# Changes to a minibinder against a pyridoxamine 5'-phosphate oxidase domain protein

The target is a bacterial pyridoxamine 5'-phosphate oxidase N-terminal domain-containing protein.

Target sequence: MSVAELDRHRYLCLATVRRNGSEVRTPVWFASADGKLYVFSAGNSGKVKRLRHSSRARVAPCDARGGVRGDWREVTARVVTDRRLIERAHDALRAKYGWQLRILDLFARLAGRIERRAWIEIE

Starting binder sequence: SKLTPKEIAELAAEEIRKRGFKNVRVEYYKEDGKLIFLVDADGIEDKEVAYAFNRQITEEAEED

This is the structural model for those sequences.
């Protein structure tokens, strides 16, 4: 399934790996930019910690609760820090999720957490 | 300066009301040391969208 086809789905199940090789699956919001997928998460989340140890991941389209709706794809997921890339990714998410992302951004600003987000690039 | 969970819930509810939603409720509670926010309003028609929104708010608000 292509990046464009994945982006038509509302949610993505991101499977990240523990050191022992087991997977943790989490449903995430995502959007495409420049032929890649982008996700954000709290910088101290389990998925971000796992990606610091291993960039190997799998993705599949899913429902809001993580119920898989398609085939798994092997991917590389890594935390990115380039500010211009992050802004393009954030813009893509704003376009996809509209008012819901604006409210999340409001929560993050009010809680003092907006700059503590980790941005994840998936290819 | 850190806002309390009550203040966050109140400000979020106000912003959602400004968007034209009715009967807006933003609640919070702790479970296993994690702060959970719940958002509901008339006009959020897809229960899976409401669930995903609430899970993302909760993840964003989790912090030590």
């Amino acid at each position: 399934m292509s990046v464009a086809e994945l982006d038509r789905h509302r949610y993505l199940c991101l499977a990240t790996v523990r050191r022992n090789g087991s997977e943790v699956r989490t449903p995430v919001w995502f959007a495409s930019a420049d032929g890649k997928l982008y996700v954000f998460s709290a910088g101290n989340s389990g998925k971000v910690k796992r990606l610091r140890h291993s960039s190997r991941a799998r993705v599949a389209p899913c429902d809001a609760r993580g119920g898989v709706r398609g085939d798994w794809r092997e991917v590389t997921a890594r935390v990115v820090t380039d500010r211009r890339l992050i802004e393009r990714a954030h813009d893509a998410l704003r376009a996809k999720y509209g008012w819901q992302l604006r409210i999340l951004d409001l929560f993050a600003r009010l809680a003092g957490r907006i700059e503590r987000r980790a941005w994840i690039e998936i290819e | 300066s850190k806002l309390t969970p009550k203040e966050i819930a109140e400000l979020a509810a106000e912003e959602i009301r400004k968007r034209g939603f009715k009967n807006v409720r933003v609640e919070y509670y702790k479970e296993d040391g994690k702060l959970i926010f719940l958002v509901d309003a008339d006009g959020i028609e897809d229960k899976e969208v409401a669930y995903a929104f609430n899970r993302q708010i909760t993840e964003e608000a989790e912090e030590d």

Every structure and every effect described here comes from computed predictions rather than measurement.

1. L11K puts lysine in the binder's first helix, where L11 rests against target L110. The mutant is predicted to bind much like the starting design, which remains the best design so far. K11 still touches L110, probably because the hydrocarbon stem of lysine can stand in for leucine.

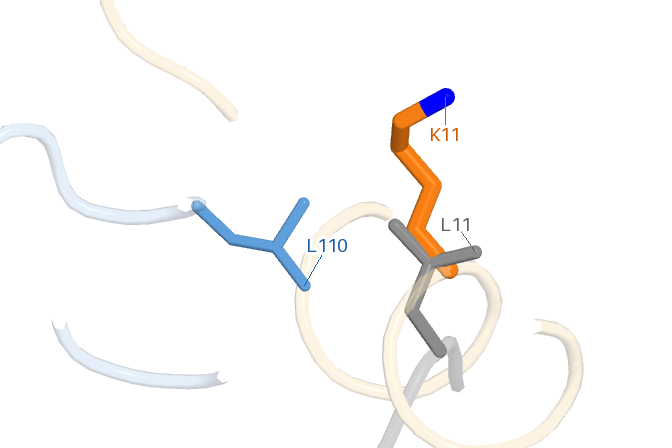
Binder change L11K beside target L110, with the old side chain in gray, the new one in orange and the target residue in blue. Each close-up shows one of several predicted models, with close polar atoms joined by dashes; the description keeps to bonds found in a majority of the models.

2. E59Y replaces a glutamate in the binder's second helix that hydrogen-bonds to target S41 and forms a salt bridge with target K47. The result is a predicted loss in affinity, and E59 stays. The tyrosine cannot be placed reliably, so its contacts are unknown. Giving up the charge that pairs with K47 is a plausible cost.

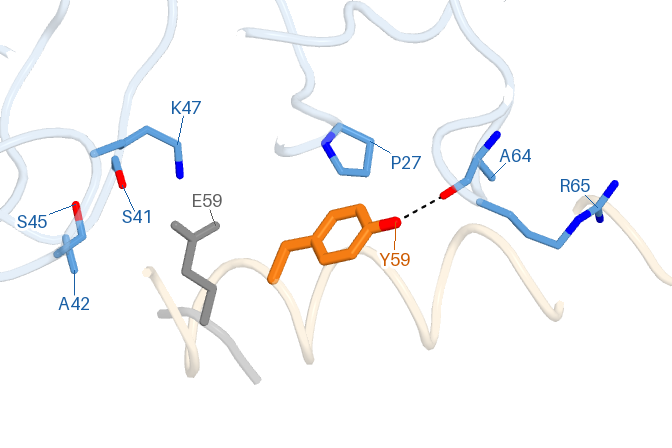
Binder change E59Y, with target residues including S41, A42, S45 and K47.

3. A61L enlarges a residue near the end of the binder's second helix, where alanine only grazes target R113. In the prediction, it appears to boost binding, and it is carried forward. L61 reaches target F107, while nearby contacts shift: binder F53 gains target W99, and target L104 trades binder F53 and Q56 for E60. The larger hydrophobic side chain likely covers a part of F107 that alanine cannot reach.

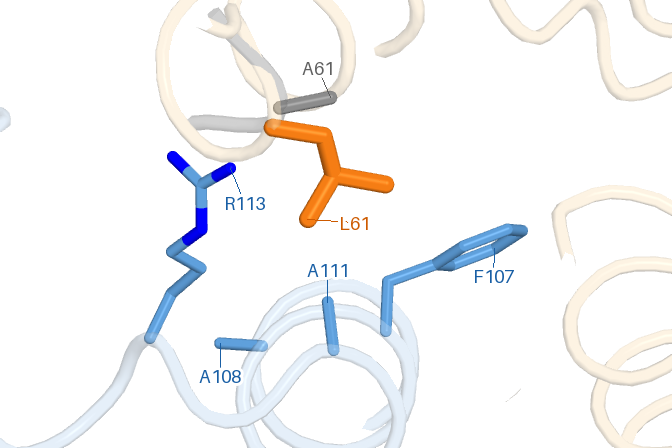
Binder change A61L, with target F107, A108, A111 and R113.

4. Q56V shortens a glutamine in the binder's second helix that now lies against target W29. This mutant is predicted to bind more loosely than the best design so far and is set aside. V56 touches both W29 and target L104, and binder D64 gains a hydrogen bond to target N44. These contacts do not explain the loss.

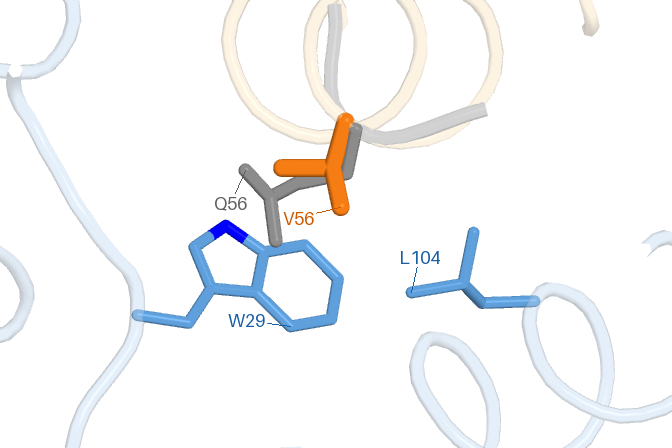
Binder change Q56V, with target W29 and L104.

5. E48W places tryptophan early in the binder's second helix, where E48 touches target A64 and forms a salt bridge with target R65. Computed affinity falls, so E48 stays. W48 leans on R65 but has no charge to pair with it, and the A64 contact is gone. This target loop seems better served by a flexible, acidic side chain than by a large ring.

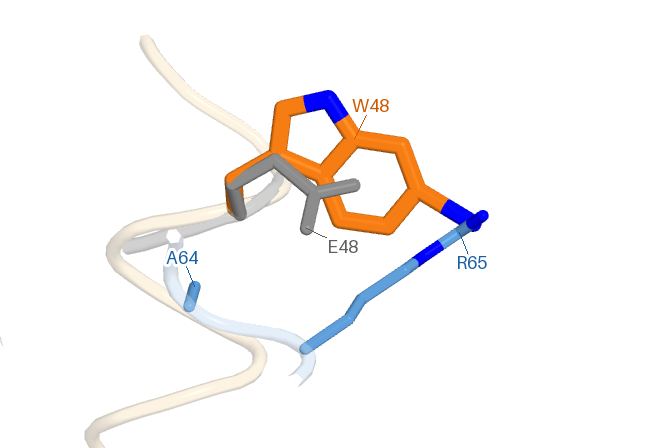
Binder change E48W, with target A64 and R65.

6. R55L removes an arginine in the binder's second helix that lies against target P27 and hydrogen-bonds to the backbone of target A64. As modelled, the change appears to compromise binding, and it is dropped. L55 makes no lasting contact with the target. Leucine probably lacks the reach, and its side chain cannot donate a hydrogen bond.

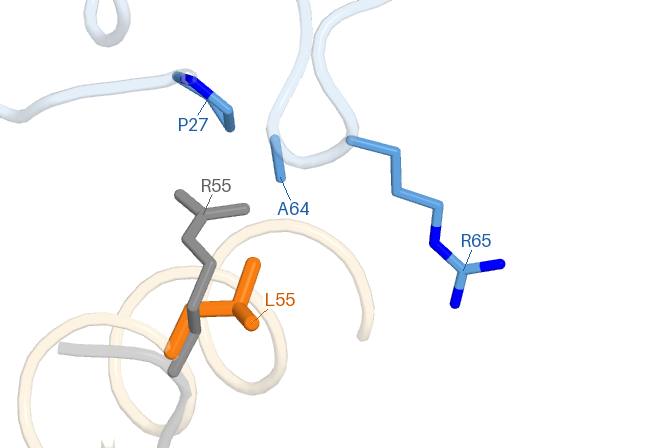
Binder change R55L, with target P27, A64 and R65.

7. E48L swaps the binder glutamate that meets target A64 and R65 for leucine. The mutant is expected to hold the target more loosely and is not kept. L48 only brushes target Y11, A64 and R65, and binder R55 loses its hydrogen bond to the A64 backbone. Leucine apparently gives up polar contacts with this loop and offers little packing in return.

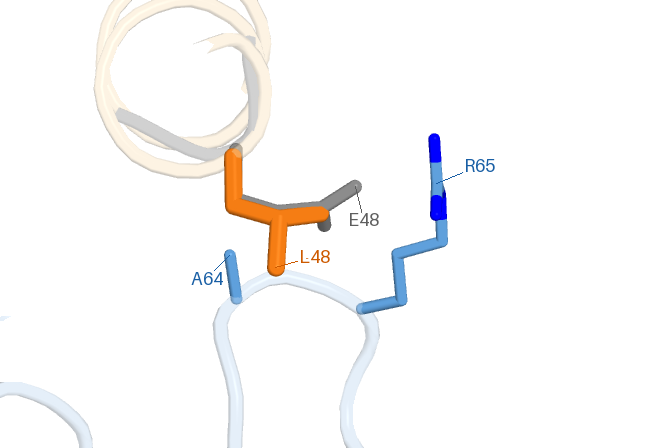
Binder change E48L, with target A64 and R65.

8. I8Y brings an aromatic ring into the binder's first helix, where I8 nestles among target F107, L110 and A111. The prediction is a loss in affinity, so I8 stays. Y8 keeps L110 and A111 but no longer meets F107, and binder V26 loses F107 too. The bulkier tyrosine may prevent the binder from closing around that target ring.

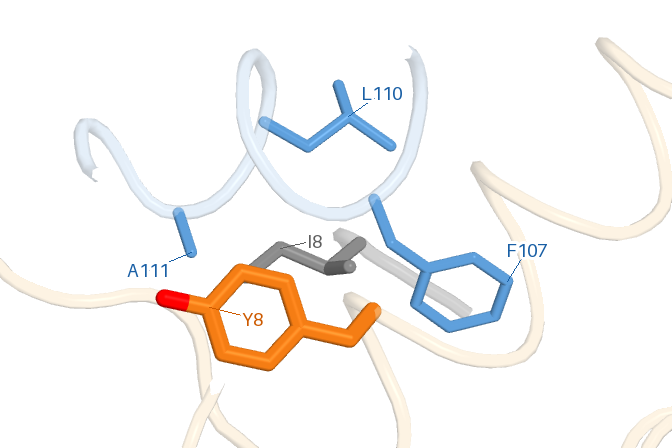
Binder change I8Y, with target F107, L110 and A111.

9. F53L trims a residue in the binder's second helix that contacts target W29, W99, Q100 and I103. The change appears to boost predicted binding greatly, and it joins A61L in the best design so far. L53 retains only W29 and I103, but binder V49 now reaches W99 and Q100, and binder Q56 regains target L104. A reasonable inference is that the smaller side chain lets the helix settle so that its neighbours fit better.

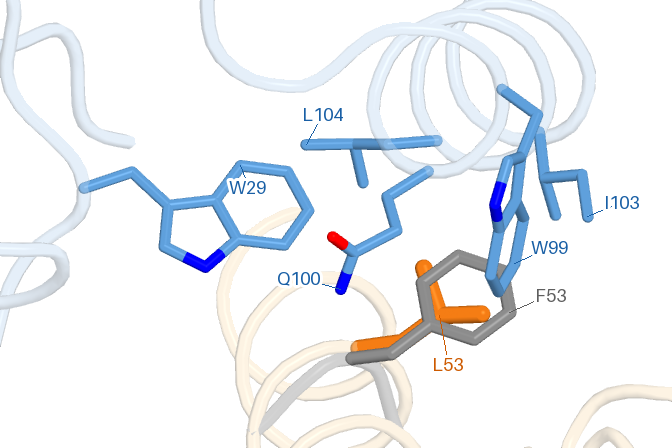
Binder change F53L, with target W29, W99, Q100, I103 and L104.

10. E48I puts isoleucine where binder E48 now touches target A64 and hydrogen-bonds to its backbone. The mutant is predicted to bind far more loosely, and E48 is retained. I48 makes only glancing contact with target Y11 and A64. Tryptophan, leucine and isoleucine differ in shape yet all fare worse, which suggests that the polar, charged end of glutamate matters here.

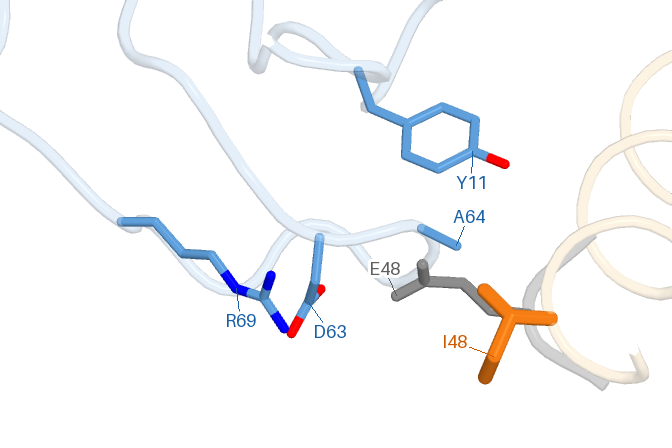
Binder change E48I, with target Y11, D63, A64 and R69.

11. I57W enlarges a residue in the binder's second helix that sits against target L104 and F107. It brings a large loss in computed affinity and is set aside. The position of the tryptophan is too uncertain to assign contacts. Its double ring may simply be too large for the space that isoleucine fills.

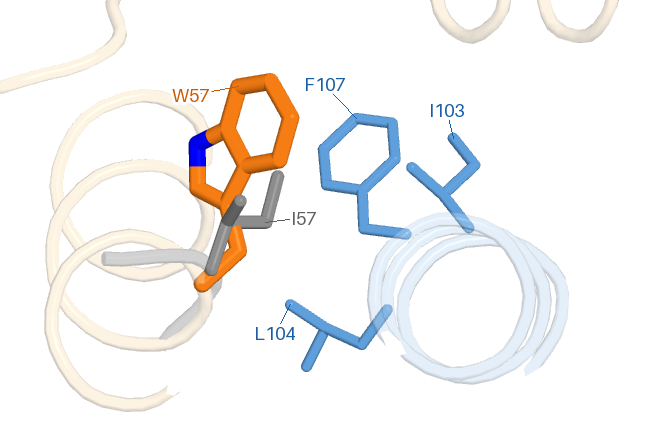
Binder change I57W, with target I103, L104 and F107.

12. E60Y and D64S alter the binder's second helix and tail together. E60 touches target A108, forms a salt bridge with target R117 and has a backbone hydrogen bond with target R113; D64 hydrogen-bonds to target N44 and pairs with target R116. The two changes appear to compromise predicted binding severely, and neither is kept. Y60 spreads over target A42, L104, A108, R113 and R117, hydrogen-bonding to the last two, while S64 scarcely reaches N44. Binder E62 also loses its backbone hydrogen bond with R113. Losing both salt bridges may outweigh the added packing, but the cost cannot be assigned to either change alone.

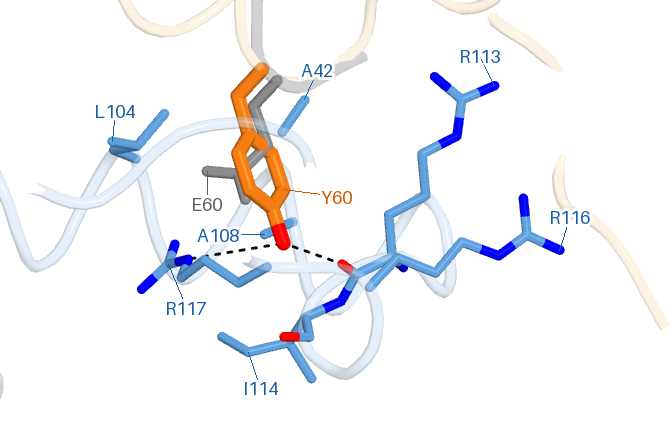
Binder change E60Y, with target residues including A42, L104, A108, R113 and R117.

13. Q56M substitutes methionine for the binder glutamine lying against target W29 and L104. The mutant is predicted to bind about as well as the best design so far, which stays unchanged. M56 touches the same two residues, suggesting that the amide of glutamine is not essential to this contact.

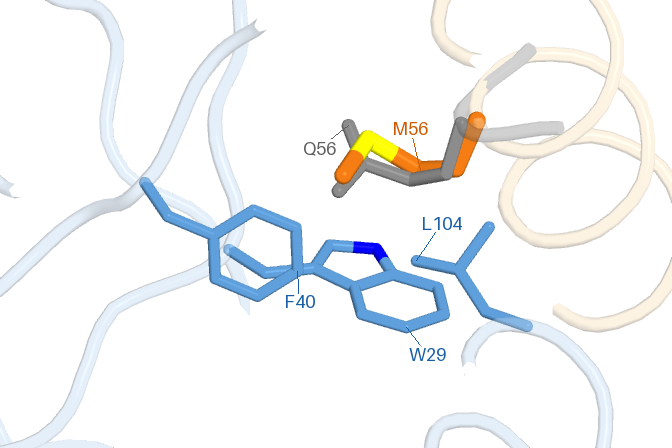
Binder change Q56M, with target W29, F40 and L104.

14. L11K and E63D come together, at a binder leucine that touches target L110 and a tail glutamate that forms a salt bridge with target R113. Computed affinity is essentially unchanged, and the pair is not carried forward. K11 still meets L110, and D63 still pairs with R113. Each replacement seems to preserve the chemistry its contact uses.

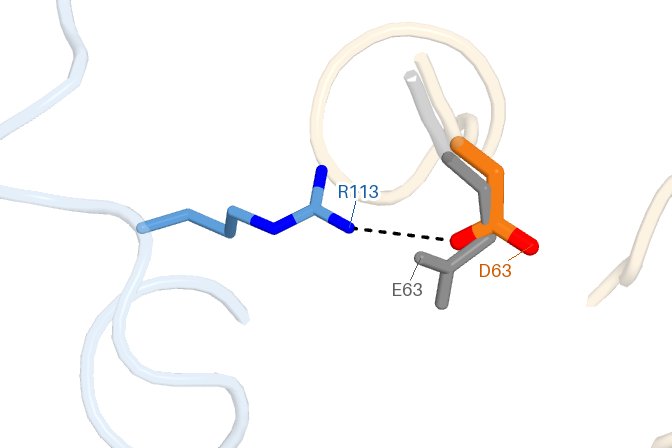
Binder change E63D, with target R113.

15. E60A and E62Q remove two negative charges from the binder. E60 contacts target A108 and pairs with target R117, and both glutamates have backbone hydrogen bonds with target R113. In the prediction, the combination appears to be neutral, and it is not adopted. A60 only skims target L104 and R113, and Q62 only skims R113. The lost contacts do not account for this tolerance, which suggests that the R117 salt bridge is dispensable in this setting.

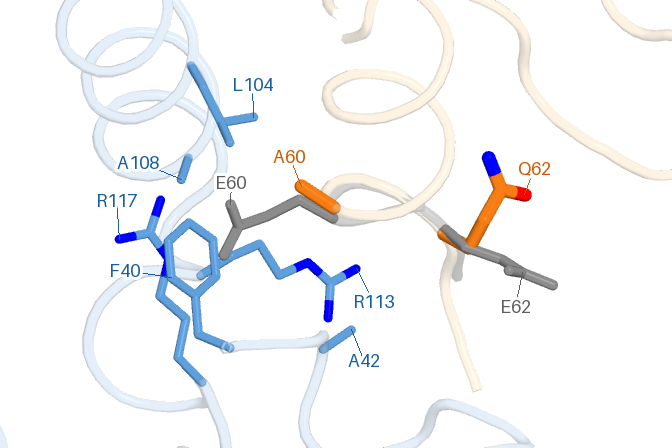
Binder changes E60A and E62Q, with target residues including L104, A108, R113 and R117.

16. F37W and E62R change a ring on the binder's second strand that touches target F107 and a tail residue with a backbone hydrogen bond to target R113. The mutant is predicted to bind more tightly, and both changes are carried forward. W37 and R62 keep those same contacts, so the cause is not evident. Tryptophan might cover F107 more fully, but neither change is tested alone.

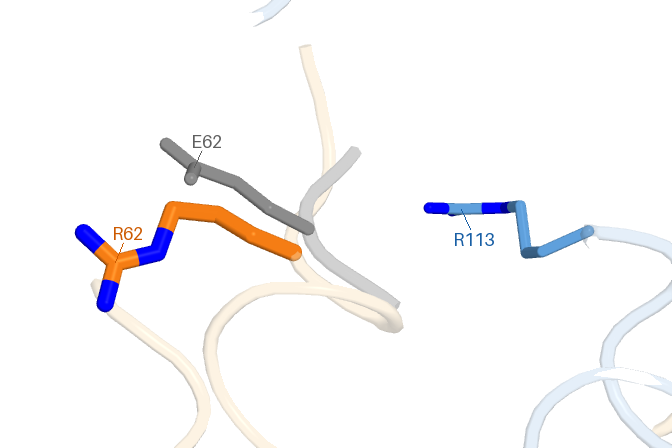
Binder change E62R, with target R113.

17. Q56V is now made on the updated binder, in which Q56 touches target W29 and L104. There is no appreciable change in predicted affinity, and Q56 stays. V56 keeps both contacts, while binder L53 picks up W29 and binder E60 picks up L104. The same change fares worse in mutant 4, so its effect seems to depend on the rest of the binder.

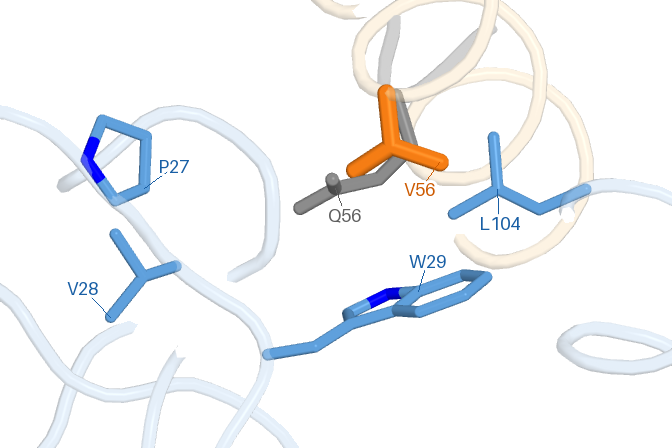
Binder change Q56V, with target P27, V28, W29 and L104.

18. F21R and V39S make two hydrophobic binder residues polar: F21, in a loop against target W99, and V39, on the second strand against target F107. Together they appear to weaken modelled binding greatly, and both are dropped. R21 still lies against W99, but S39 has no stable target contact. Binder V26 and W37 also lose F107, and binder D64 loses its hydrogen bond to target N44. Despite a few gains elsewhere, disruption around F107 is a likely cause, though the two changes cannot be separated.

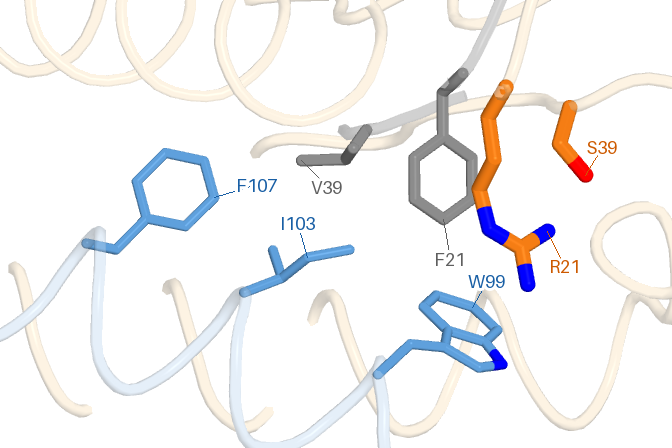
Binder changes F21R and V39S, with target W99, I103 and F107.

The best design overall is mutant 16, which carries F37W, F53L, A61L and E62R. It is predicted to bind far better than the starting design, and its interface is modelled with confidence.

Final binder sequence: SKLTPKEIAELAAEEIRKRGFKNVRVEYYKEDGKLIWLVDADGIEDKEVAYALNRQITEELRED

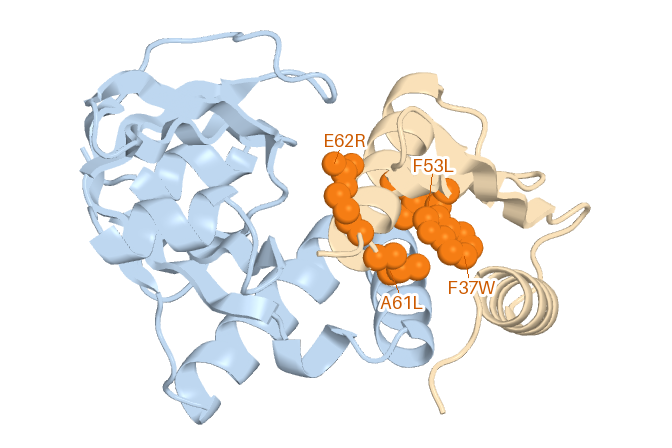
The final complex, with the target in pale blue, the binder in pale orange and the side chains changed by F37W, F53L, A61L and E62R as orange spheres.

Against this target, the predictions favor a close hydrophobic fit along the helical stretch from W99 to A111. Target F107 is the centre, surrounded by binder I8, A12, V26, W37, V39, I57 and L61, while binder F21, I44 and V49 cover target W99. Size has to suit each binder position: leucine is preferred to alanine at 61 and, strongly, to phenylalanine at 53, and isoleucine is preferred to the large rings tried at 8 and 57. W37 and R62 are favored as a pair.

Around that core, the predictions favor polar binder residues: glutamate at 48 and arginine at 55 near target A64, and glutamate at 59, which pairs with target K47 in the starting design. The binder also tolerates lysine at 11, methionine at 56, aspartate at 63 alongside L11K, and E60A with E62Q, while valine at 56 depends on context. The changes to avoid are hydrophobic replacements at 48 and 55, tyrosine at 59, extra bulk at 8, 53 and 57, F21R combined with V39S, and E60Y combined with D64S.